User: The target is a putative redox protein, a regulator of disulfide bond formation, from Gammaproteobacteria; the sequence may be one domain of it.
Target sequence: MSKDNANYDLDARNLRCPLPLLKTKMMLSSMKDREILKVVATDSGSYRDIPAFIKSSVHNLISVIFYEDTHEYEFLIEKKDIDNS
Starting binder, a nanobody numbered sequentially along its chain: QVQLVESGGGLVQAGGSLRLSCAASGRTSSILVMGWFRQAPGKEREFVAAIDFRVDYDYYADSVKGRFTISRDNAKNTVYLQMNSLKPEDTAVYYCAADVRGRIRPTYESAYDYWGQGTQVTVSS

Predicted structure:
Amino acid sequence: MSKDNANYDLDARNLRCPLPLLKTKMMLSSMKDREILKVVATDSGSYRDIPAFIKSSVHNLISVIFYEDTHEYEFLIEKKDIDNS
Amino acid sequence: QVQLVESGGGLVQAGGSLRLSCAASGRTSSILVMGWFRQAPGKEREFVAAIDFRVDYDYYADSVKGRFTISRDNAKNTVYLQMNSLKPEDTAVYYCAADVRGRIRPTYESAYDYWGQGTQVTVSS
Repeated sequence: MSKDNANYDLDARNLRCPLPLLKTKMMLSSMKDREILKVVATDSGSYRDIPAFIKSSVHNLISVIFYEDTHEYEFLIEKKDIDNS
Repeated sequence: QVQLVESGGGLVQAGGSLRLSCAASGRTSSILVMGWFRQAPGKEREFVAAIDFRVDYDYYADSVKGRFTISRDNAKNTVYLQMNSLKPEDTAVYYCAADVRGRIRPTYESAYDYWGQGTQVTVSS
């Protein structure tokens, strides 16, 4: 049982740019306000691309962790609705 | 080893602005994230803002979003906290912190290995 505060997990390991970013966008569009998405990717392009997308969006990046032993990038993302009312 | 020195604190009227600086020295190339925390009298220290150098992403506590901006200089040795629209509730000692591990959420104190001495910000009504 996980206690990482994620409502959804997206396994984007072994996918190449732009698929990890595209799947992240699709998942966020289907989520409710304040829900948490965990994304795991192995593509080095995603390390910059996913945070850059979140920075230009209404969503919040909670954390970015690089696991050197498995060469995985982990992103925690909070969904935010454009209309906060 | 990393040393952090804050500056720019002071007394300001509500609605005013201040810019805090945090100068890093020593093994500054090891720094992955720099953050600002604050501690008001009688309260626990709380997260304010952080900037992740690896991915160029900035984080903010909800209480300061839209009013505070974290940034860094091109040499990556100094970060700034521009504080606008200051409120009496922003009165606190502000601490700069540096994370050299990158394994814990930047909003948590436990993410940070090195801390500055703090600088006092006082916002009068």
Both the structures and the outcomes here are computed, not measured, so every binding effect is a prediction. The first edit is R54I, in the binder's CDR2 loop. What does R54 do, and how does the mutant fare?

Expert: R54 packs against the target's Y47, and its side chain hydrogen-bonds to the backbone of V64. The R54I mutant scores below the starting design, which stays the incumbent. I54 still packs on Y47, and its own backbone now bonds to R48, but the link to V64 is gone. The likely reason is that isoleucine's nonpolar side chain can't form a hydrogen bond.

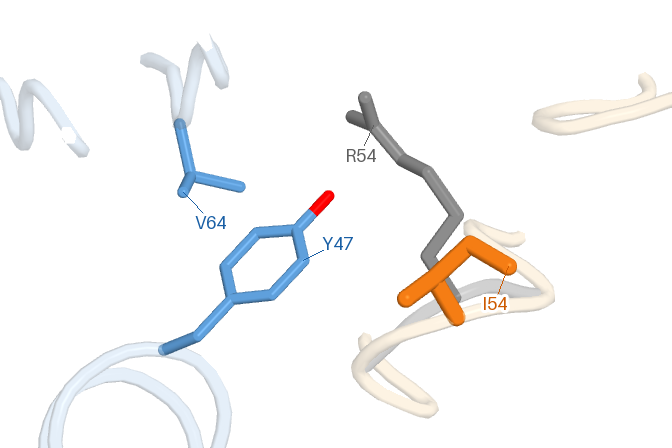
Close-up of R54I, with the old side chain in gray, the new one in orange and the target's Y47 and V64 in blue. Only one of the repeated predictions is pictured each time, with dashes for its possible hydrogen bonds; a bond that most other predictions lack is treated as absent in the text.

User: Next is G102I, in CDR3. What does G102 contribute?

Expert: Only slight contact with the target's V64 and I65. With isoleucine there, the predicted effect is strongly negative, and the incumbent stands. The model no longer places the complex reliably, so no new contacts can be read. Perhaps the spot has little room for a side chain, since glycine has none.

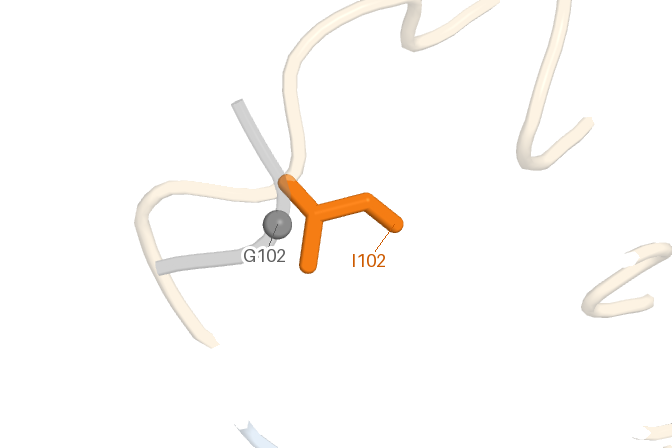
Close-up of G102I, with no target residue near enough to be drawn.

User: Then D58E, back in CDR2. Both residues are acids, so what could change?

Expert: Mainly reach, because glutamate is one carbon longer. D58 makes only light contact with the target's K55. The mutant scores above the incumbent and takes its place, so E58 is carried forward. E58 now forms a salt bridge with K55, and the extra length probably lets the negative charge meet the lysine's positive one.

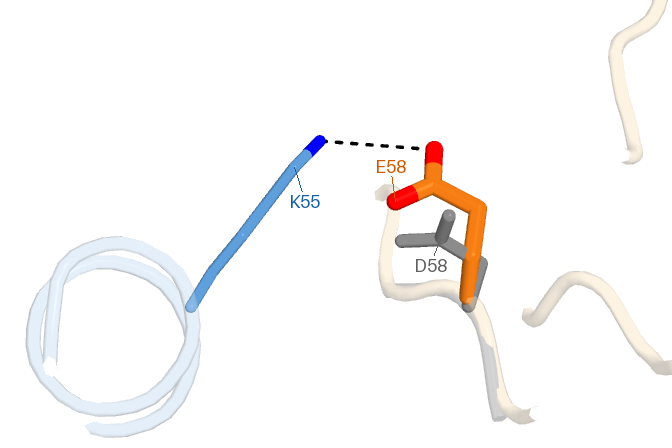
Close-up of D58E beside the target's K55.

User: On that new incumbent, R103W puts a large aromatic into CDR3. What was R103 touching?

Expert: It lightly brushes the target's I65, F66 and Y67. Despite those nonpolar and aromatic neighbors, the mutant scores far below the incumbent and is dropped. Its pose is too uncertain to show what W103 touches. Tryptophan's bulk may be too much for this position.

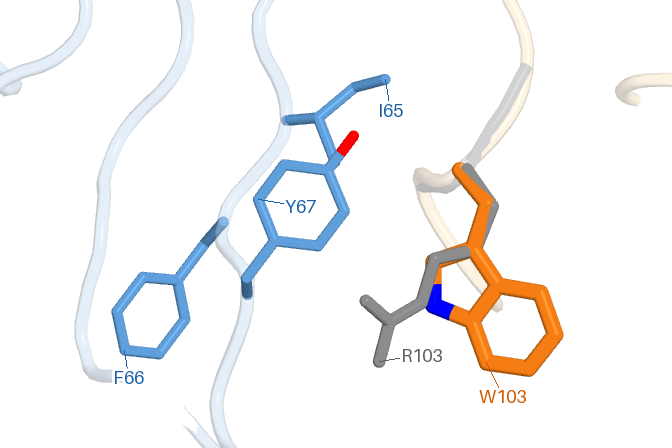
Close-up of R103W laid onto the earlier design's pose, with the target's I65, F66 and Y67.

User: What about E58W, at the position that now holds glutamate?

Expert: E58 holds the salt bridge with the target's K55. Replacing it has a large negative predicted effect, so E58 stays. No dependable set of contacts comes out of the model for W58. Tryptophan is uncharged and can't pair with the lysine, which probably accounts for at least part of the loss.

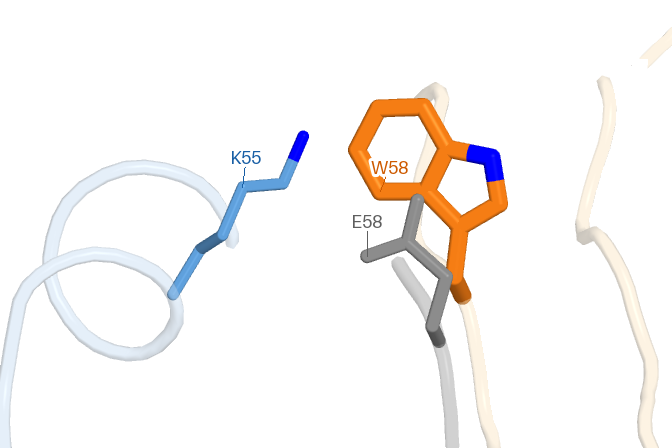
Close-up of E58W beside the target's K55.

User: R103D reverses the charge at 103. Does that suit the target any better than arginine?

Expert: Arginine's light contacts are with I65, F66 and Y67, and the aspartate mutant scores below the incumbent, so R103 remains. D103 grazes only I65. Elsewhere, the backbone of the binder's R54 gains a bond to the target's R48, while Y59 no longer packs on I62. A short, charged side chain is probably a poor partner for this largely nonpolar patch.

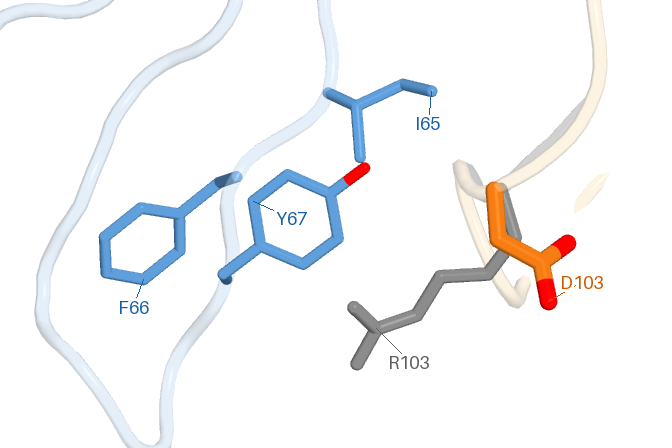
Close-up of R103D near the target's I65, F66 and Y67.

User: Further along CDR3, P106G swaps a rigid residue for the most flexible one. What is at stake?

Expert: In direct contact, very little: P106 just grazes the target's I62. Even so, the mutant ranks far below the incumbent and is not kept. The model gives no trustworthy pose for it. Such a slight contact hardly explains so large a drop; a looser CDR3 loop is one possible cause.

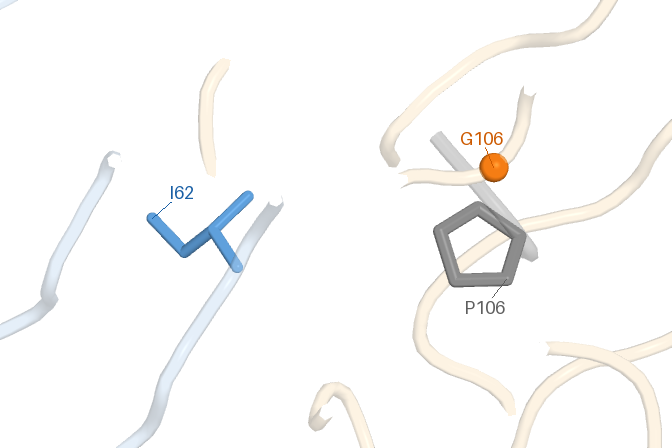
Close-up of P106G near the target's I62.

User: Y57R changes a CDR2 tyrosine. What is Y57 doing?

Expert: A good deal. It packs against the target's I54, K55 and L61, and its side chain hydrogen-bonds to the backbone of L61. The predicted effect of arginine is negative, and by a wide margin, so Y57 stays. R57 has no settled placement in the model. Arginine brings a positive charge close to K55, also positive, and gives up the aromatic ring.

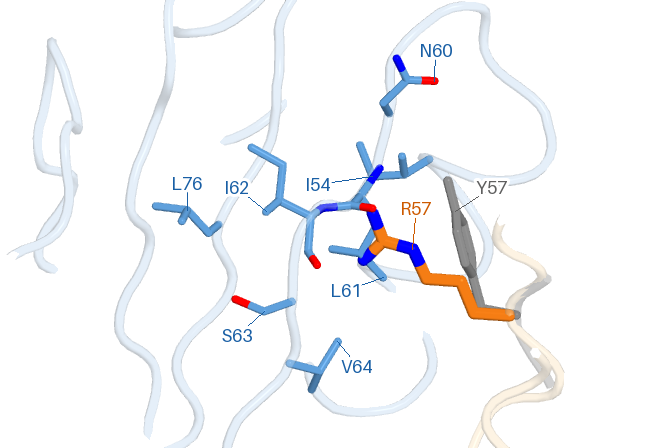
Close-up of Y57R laid onto the earlier design's pose, with the target's I54, N60, L61, I62, S63, V64 and L76.

User: G102Y returns to the glycine in CDR3, this time with a tyrosine. Does it find partners?

Expert: The glycine lightly touches V64 and I65. The tyrosine mutant scores below the incumbent, which is unchanged, yet it does find partners: Y102 packs on both residues, and its side chain bonds to the backbone of V64. Other binder residues gain too, with R54 bonding to R48 through its backbone, D56 forming a salt bridge with R48, and R105 packing on D4. The contacts therefore don't explain the lower score.

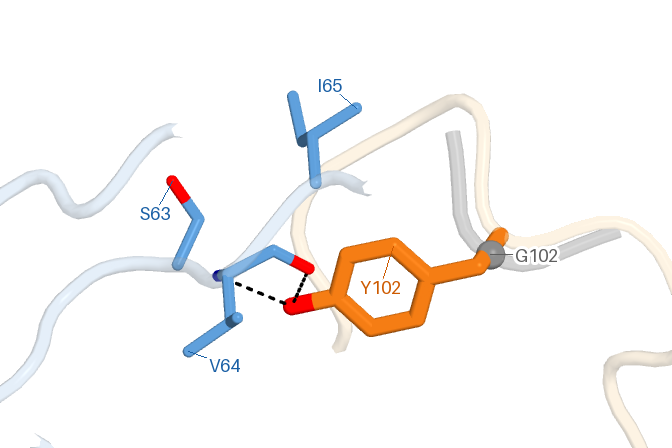
Close-up of G102Y with the target's S63, V64 and I65.

User: Now R103L, a medium-sized nonpolar residue at 103. How does it compare with arginine?

Expert: Starting from arginine's faint contacts with I65, F66 and Y67, the leucine mutant scores above the incumbent and replaces it, so L103 is carried forward. L103 itself touches only I65 and F66, and lightly. The binder's D56 also gains a salt bridge with the target's R48. An uncharged, nonpolar side chain plausibly suits I65 and F66 better than a charged one.

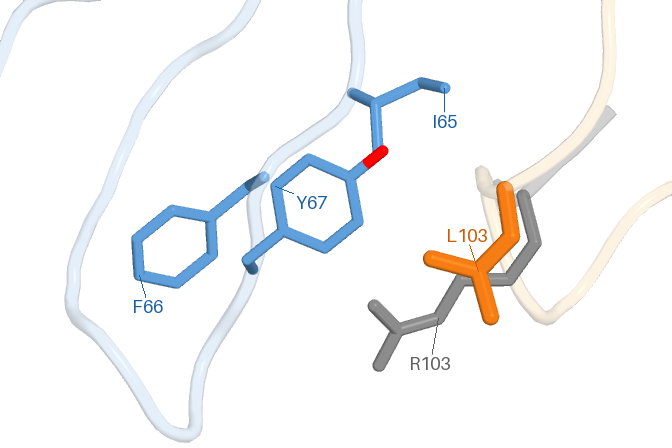
Close-up of R103L near the target's I65, F66 and Y67.

User: D52I, early in CDR2, trades an acid for a nonpolar residue. Is D52 in contact with the target?

Expert: Barely, and only with V64. The mutant nevertheless lands far below the incumbent, and D52 is retained. The position of I52 against the target can't be trusted. The contacts don't account for the drop; D52 may matter more to the binder's own loop than to the target.

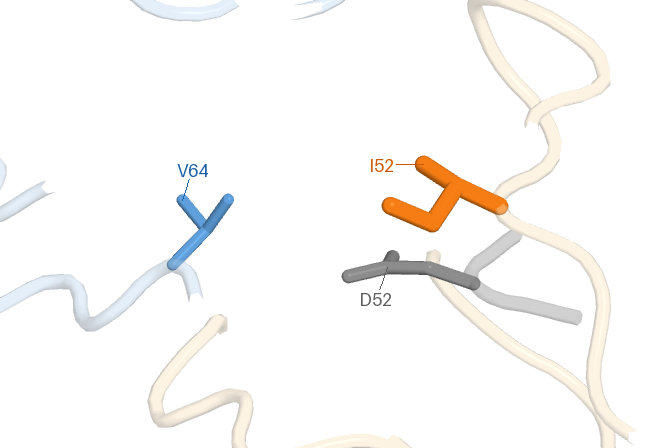
Close-up of D52I near the target's V64.

User: D56L makes a similar swap a few residues on. What does D56 hold?

Expert: In the incumbent it has a salt bridge with the target's R48, and its backbone hydrogen-bonds to K55. The predicted effect of leucine is heavily negative, so D56 is kept. No clear interface emerges for L56. Leucine has no charge to pair with R48, which is a likely part of the cost.

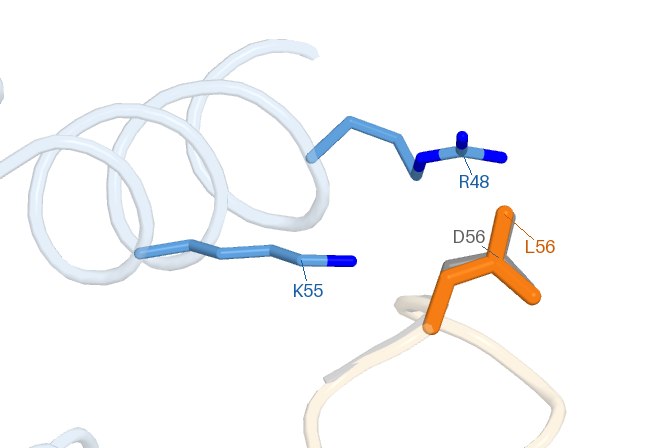
Close-up of D56L with the target's R48 and K55.

User: L103E brings an acid back to 103, longer than the aspartate seen earlier. Does length help?

Expert: Not by this prediction. L103 lightly touches I65 and F66, and the glutamate mutant scores far below the incumbent, leaving leucine in place. E103 keeps just a faint contact with I65. As with aspartate, a negative charge is probably out of place beside these nonpolar residues.

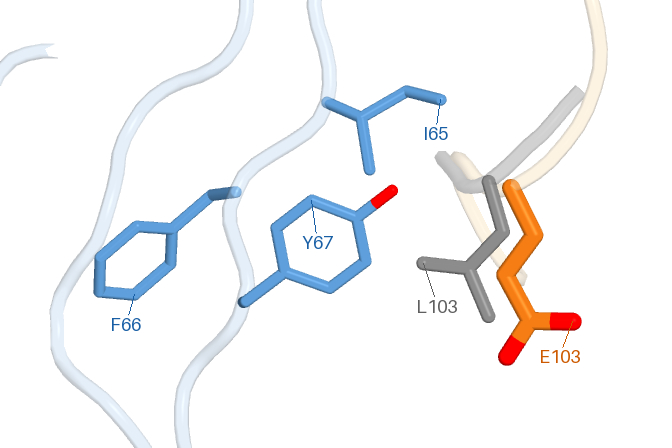
Close-up of L103E near the target's I65, F66 and Y67.

User: R105H, also in CDR3, shortens a basic residue. What does R105 touch?

Expert: It packs along the target's I62. Histidine's predicted effect is negative and large, so R105 remains. The model can't fix where H105 sits. The shorter side chain may not cover I62 as arginine does.

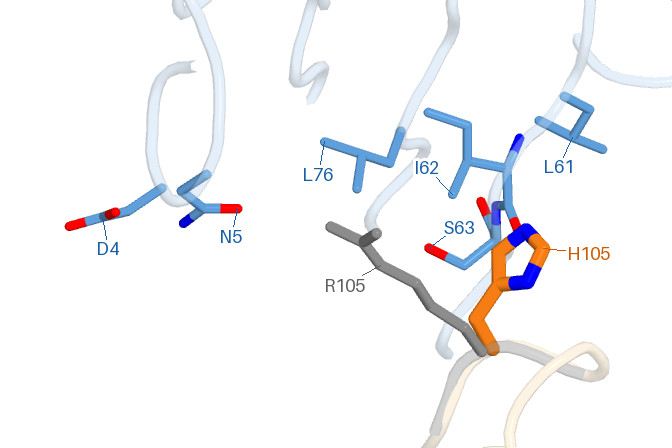
Close-up of R105H laid onto the earlier design's pose, with the target's D4, N5, L61, I62, S63 and L76.

User: R54I comes up again, now on an incumbent carrying E58 and L103. Has the role of R54 changed?

Expert: It has grown slightly. R54 still packs on Y47 and bonds through its side chain to the backbone of V64, and its own backbone now bonds to R48. This time the mutant scores far below the incumbent, a larger drop than before, and R54 stays. I54 has no reliable pose here. The loss of the side-chain bond to V64 fits both results, though not the difference in size.

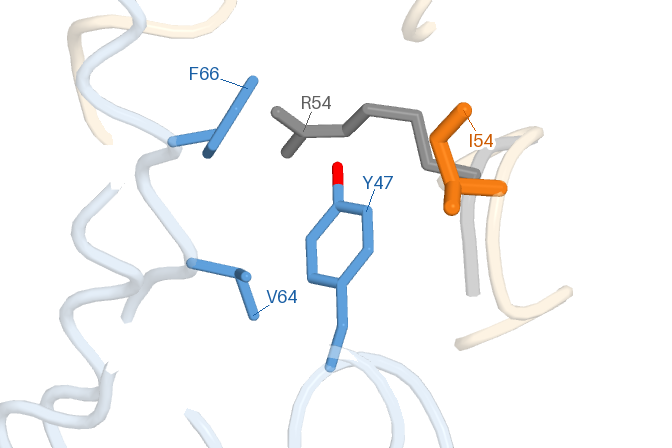
Close-up of R54I laid onto the newer incumbent's pose, with the target's Y47, V64 and F66.

User: Y59K replaces another CDR2 tyrosine. Which target residue does Y59 meet?

Expert: I62, which it packs against. The lysine mutant falls far short of the incumbent, and Y59 is kept. Nothing firm can be said about what K59 touches. A charged, flexible chain is likely a weaker match for isoleucine than an aromatic ring.

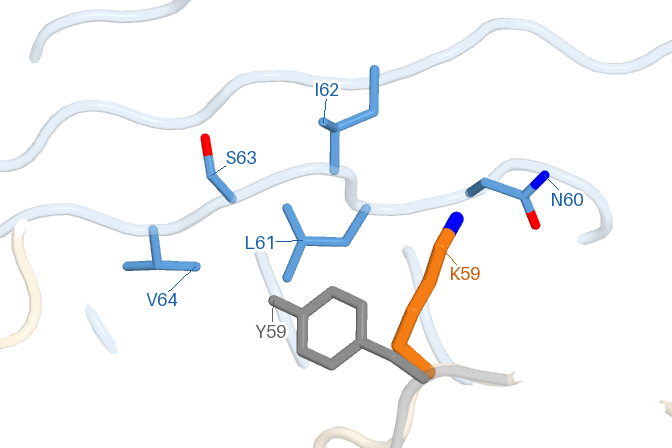
Close-up of Y59K laid onto the earlier design's pose, with the target's N60, L61, I62, S63 and V64.

User: Y57S keeps a hydroxyl at 57 but removes the ring. Is the hydroxyl enough?

Expert: It doesn't appear to be. Y57 packs on I54, K55 and L61 and bonds to the backbone of L61, whereas the serine mutant scores far below the incumbent and is set aside. S57 has no pose worth interpreting. Serine is probably too small to fill the space the ring occupies.

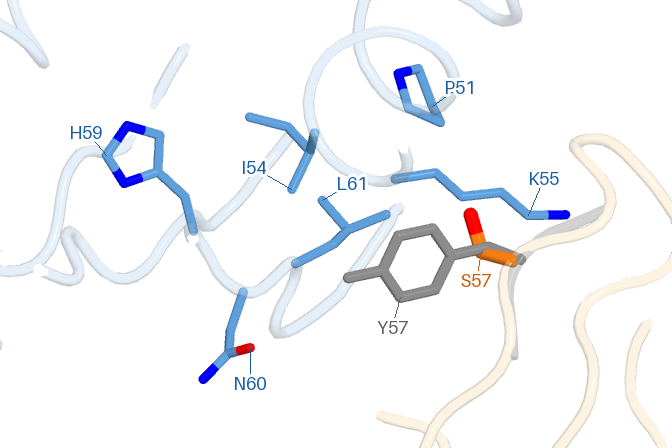
Close-up of Y57S laid onto the earlier design's pose, with the target's P51, I54, K55, H59, N60 and L61.

User: T107S is a very small edit in CDR3, the loss of one methyl group. Does T107 reach the target?

Expert: No, it has no steady contact with it. Still, the predicted effect is positive, and the mutant becomes the incumbent, with S107 carried forward. S107 makes no steady contact either, but its neighbor P106 now packs on the target's S63. The benefit may come through that neighbor, though the contacts give only a thin explanation.

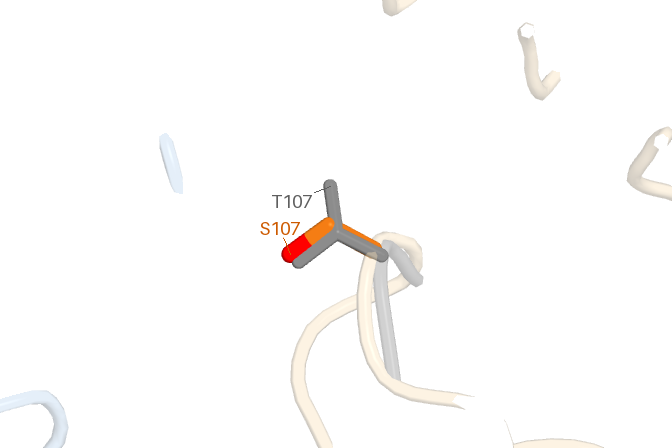
Close-up of T107S, with no target residue near enough to be drawn.

User: Y57M tries a long, nonpolar, unbranched side chain at 57. Can it stand in for tyrosine?

Expert: In this incumbent, Y57 packs on P51 as well as I54, K55 and L61, and still bonds to the backbone of L61. The methionine mutant scores far below it, so Y57 stays. Where M57 would rest is unclear. Methionine is nonpolar but has neither the aromatic ring nor the hydroxyl, and the tyrosine seems to need both.

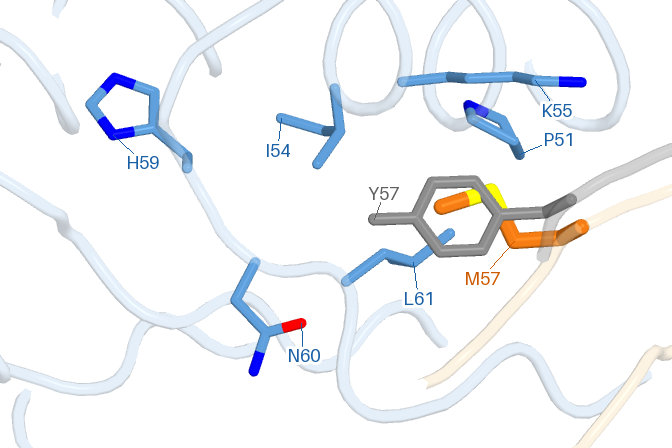
Close-up of Y57M with the target's P51, I54, K55, H59, N60 and L61.

User: Where does that leave the design?

Expert: The best design overall is the incumbent with D58E/R103L/T107S, and it scores far above the start.
Final sequence: QVQLVESGGGLVQAGGSLRLSCAASGRTSSILVMGWFRQAPGKEREFVAAIDFRVDYEYYADSVKGRFTISRDNAKNTVYLQMNSLKPEDTAVYYCAADVRGLIRPSYESAYDYWGQGTQVTVSS
In its predicted interface, R54 and V55 pack on the target's Y47, V55 also on P51. R54 bonds to Y47 and to the backbone of V64. Y57 covers P51, I54, K55 and L61, E58 pairs with K55, and Y59 packs on L61 and I62. In CDR3, R105 packs on I62 and bonds to the backbone of K3, P106 meets S63, and Y108 packs on K3.

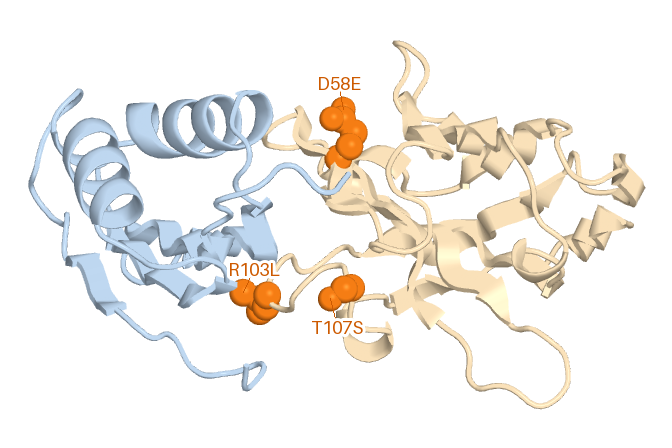
The whole final complex, with the target in pale blue, the binder in pale orange and the side chains changed from the start as orange spheres.

User: So what does this target want from a binder?

Expert: The predictions favor a CDR2 that does most of the work. Position 57 wants tyrosine: arginine, serine and methionine all fall far behind. Position 59 favors an aromatic over lysine against I62, and 54 favors arginine, which can both pack on Y47 and bond to V64. Acids suit 58 and 56, near the target's K55 and R48, with glutamate better than aspartate at 58. The salt bridge from D56 to R48 is not in the final interface, so its share is uncertain.

In CDR3, 103 favors a medium-sized nonpolar residue beside I65 and F66; avoid acids and tryptophan there. Keep G102, since both larger residues score lower, even the one that gains contacts. R105 and P106 are also best left alone, as is D52 in CDR2, though the contacts explain R105 better than the other two. The gain from S107 is a reminder that a residue without steady target contact can still shift the prediction.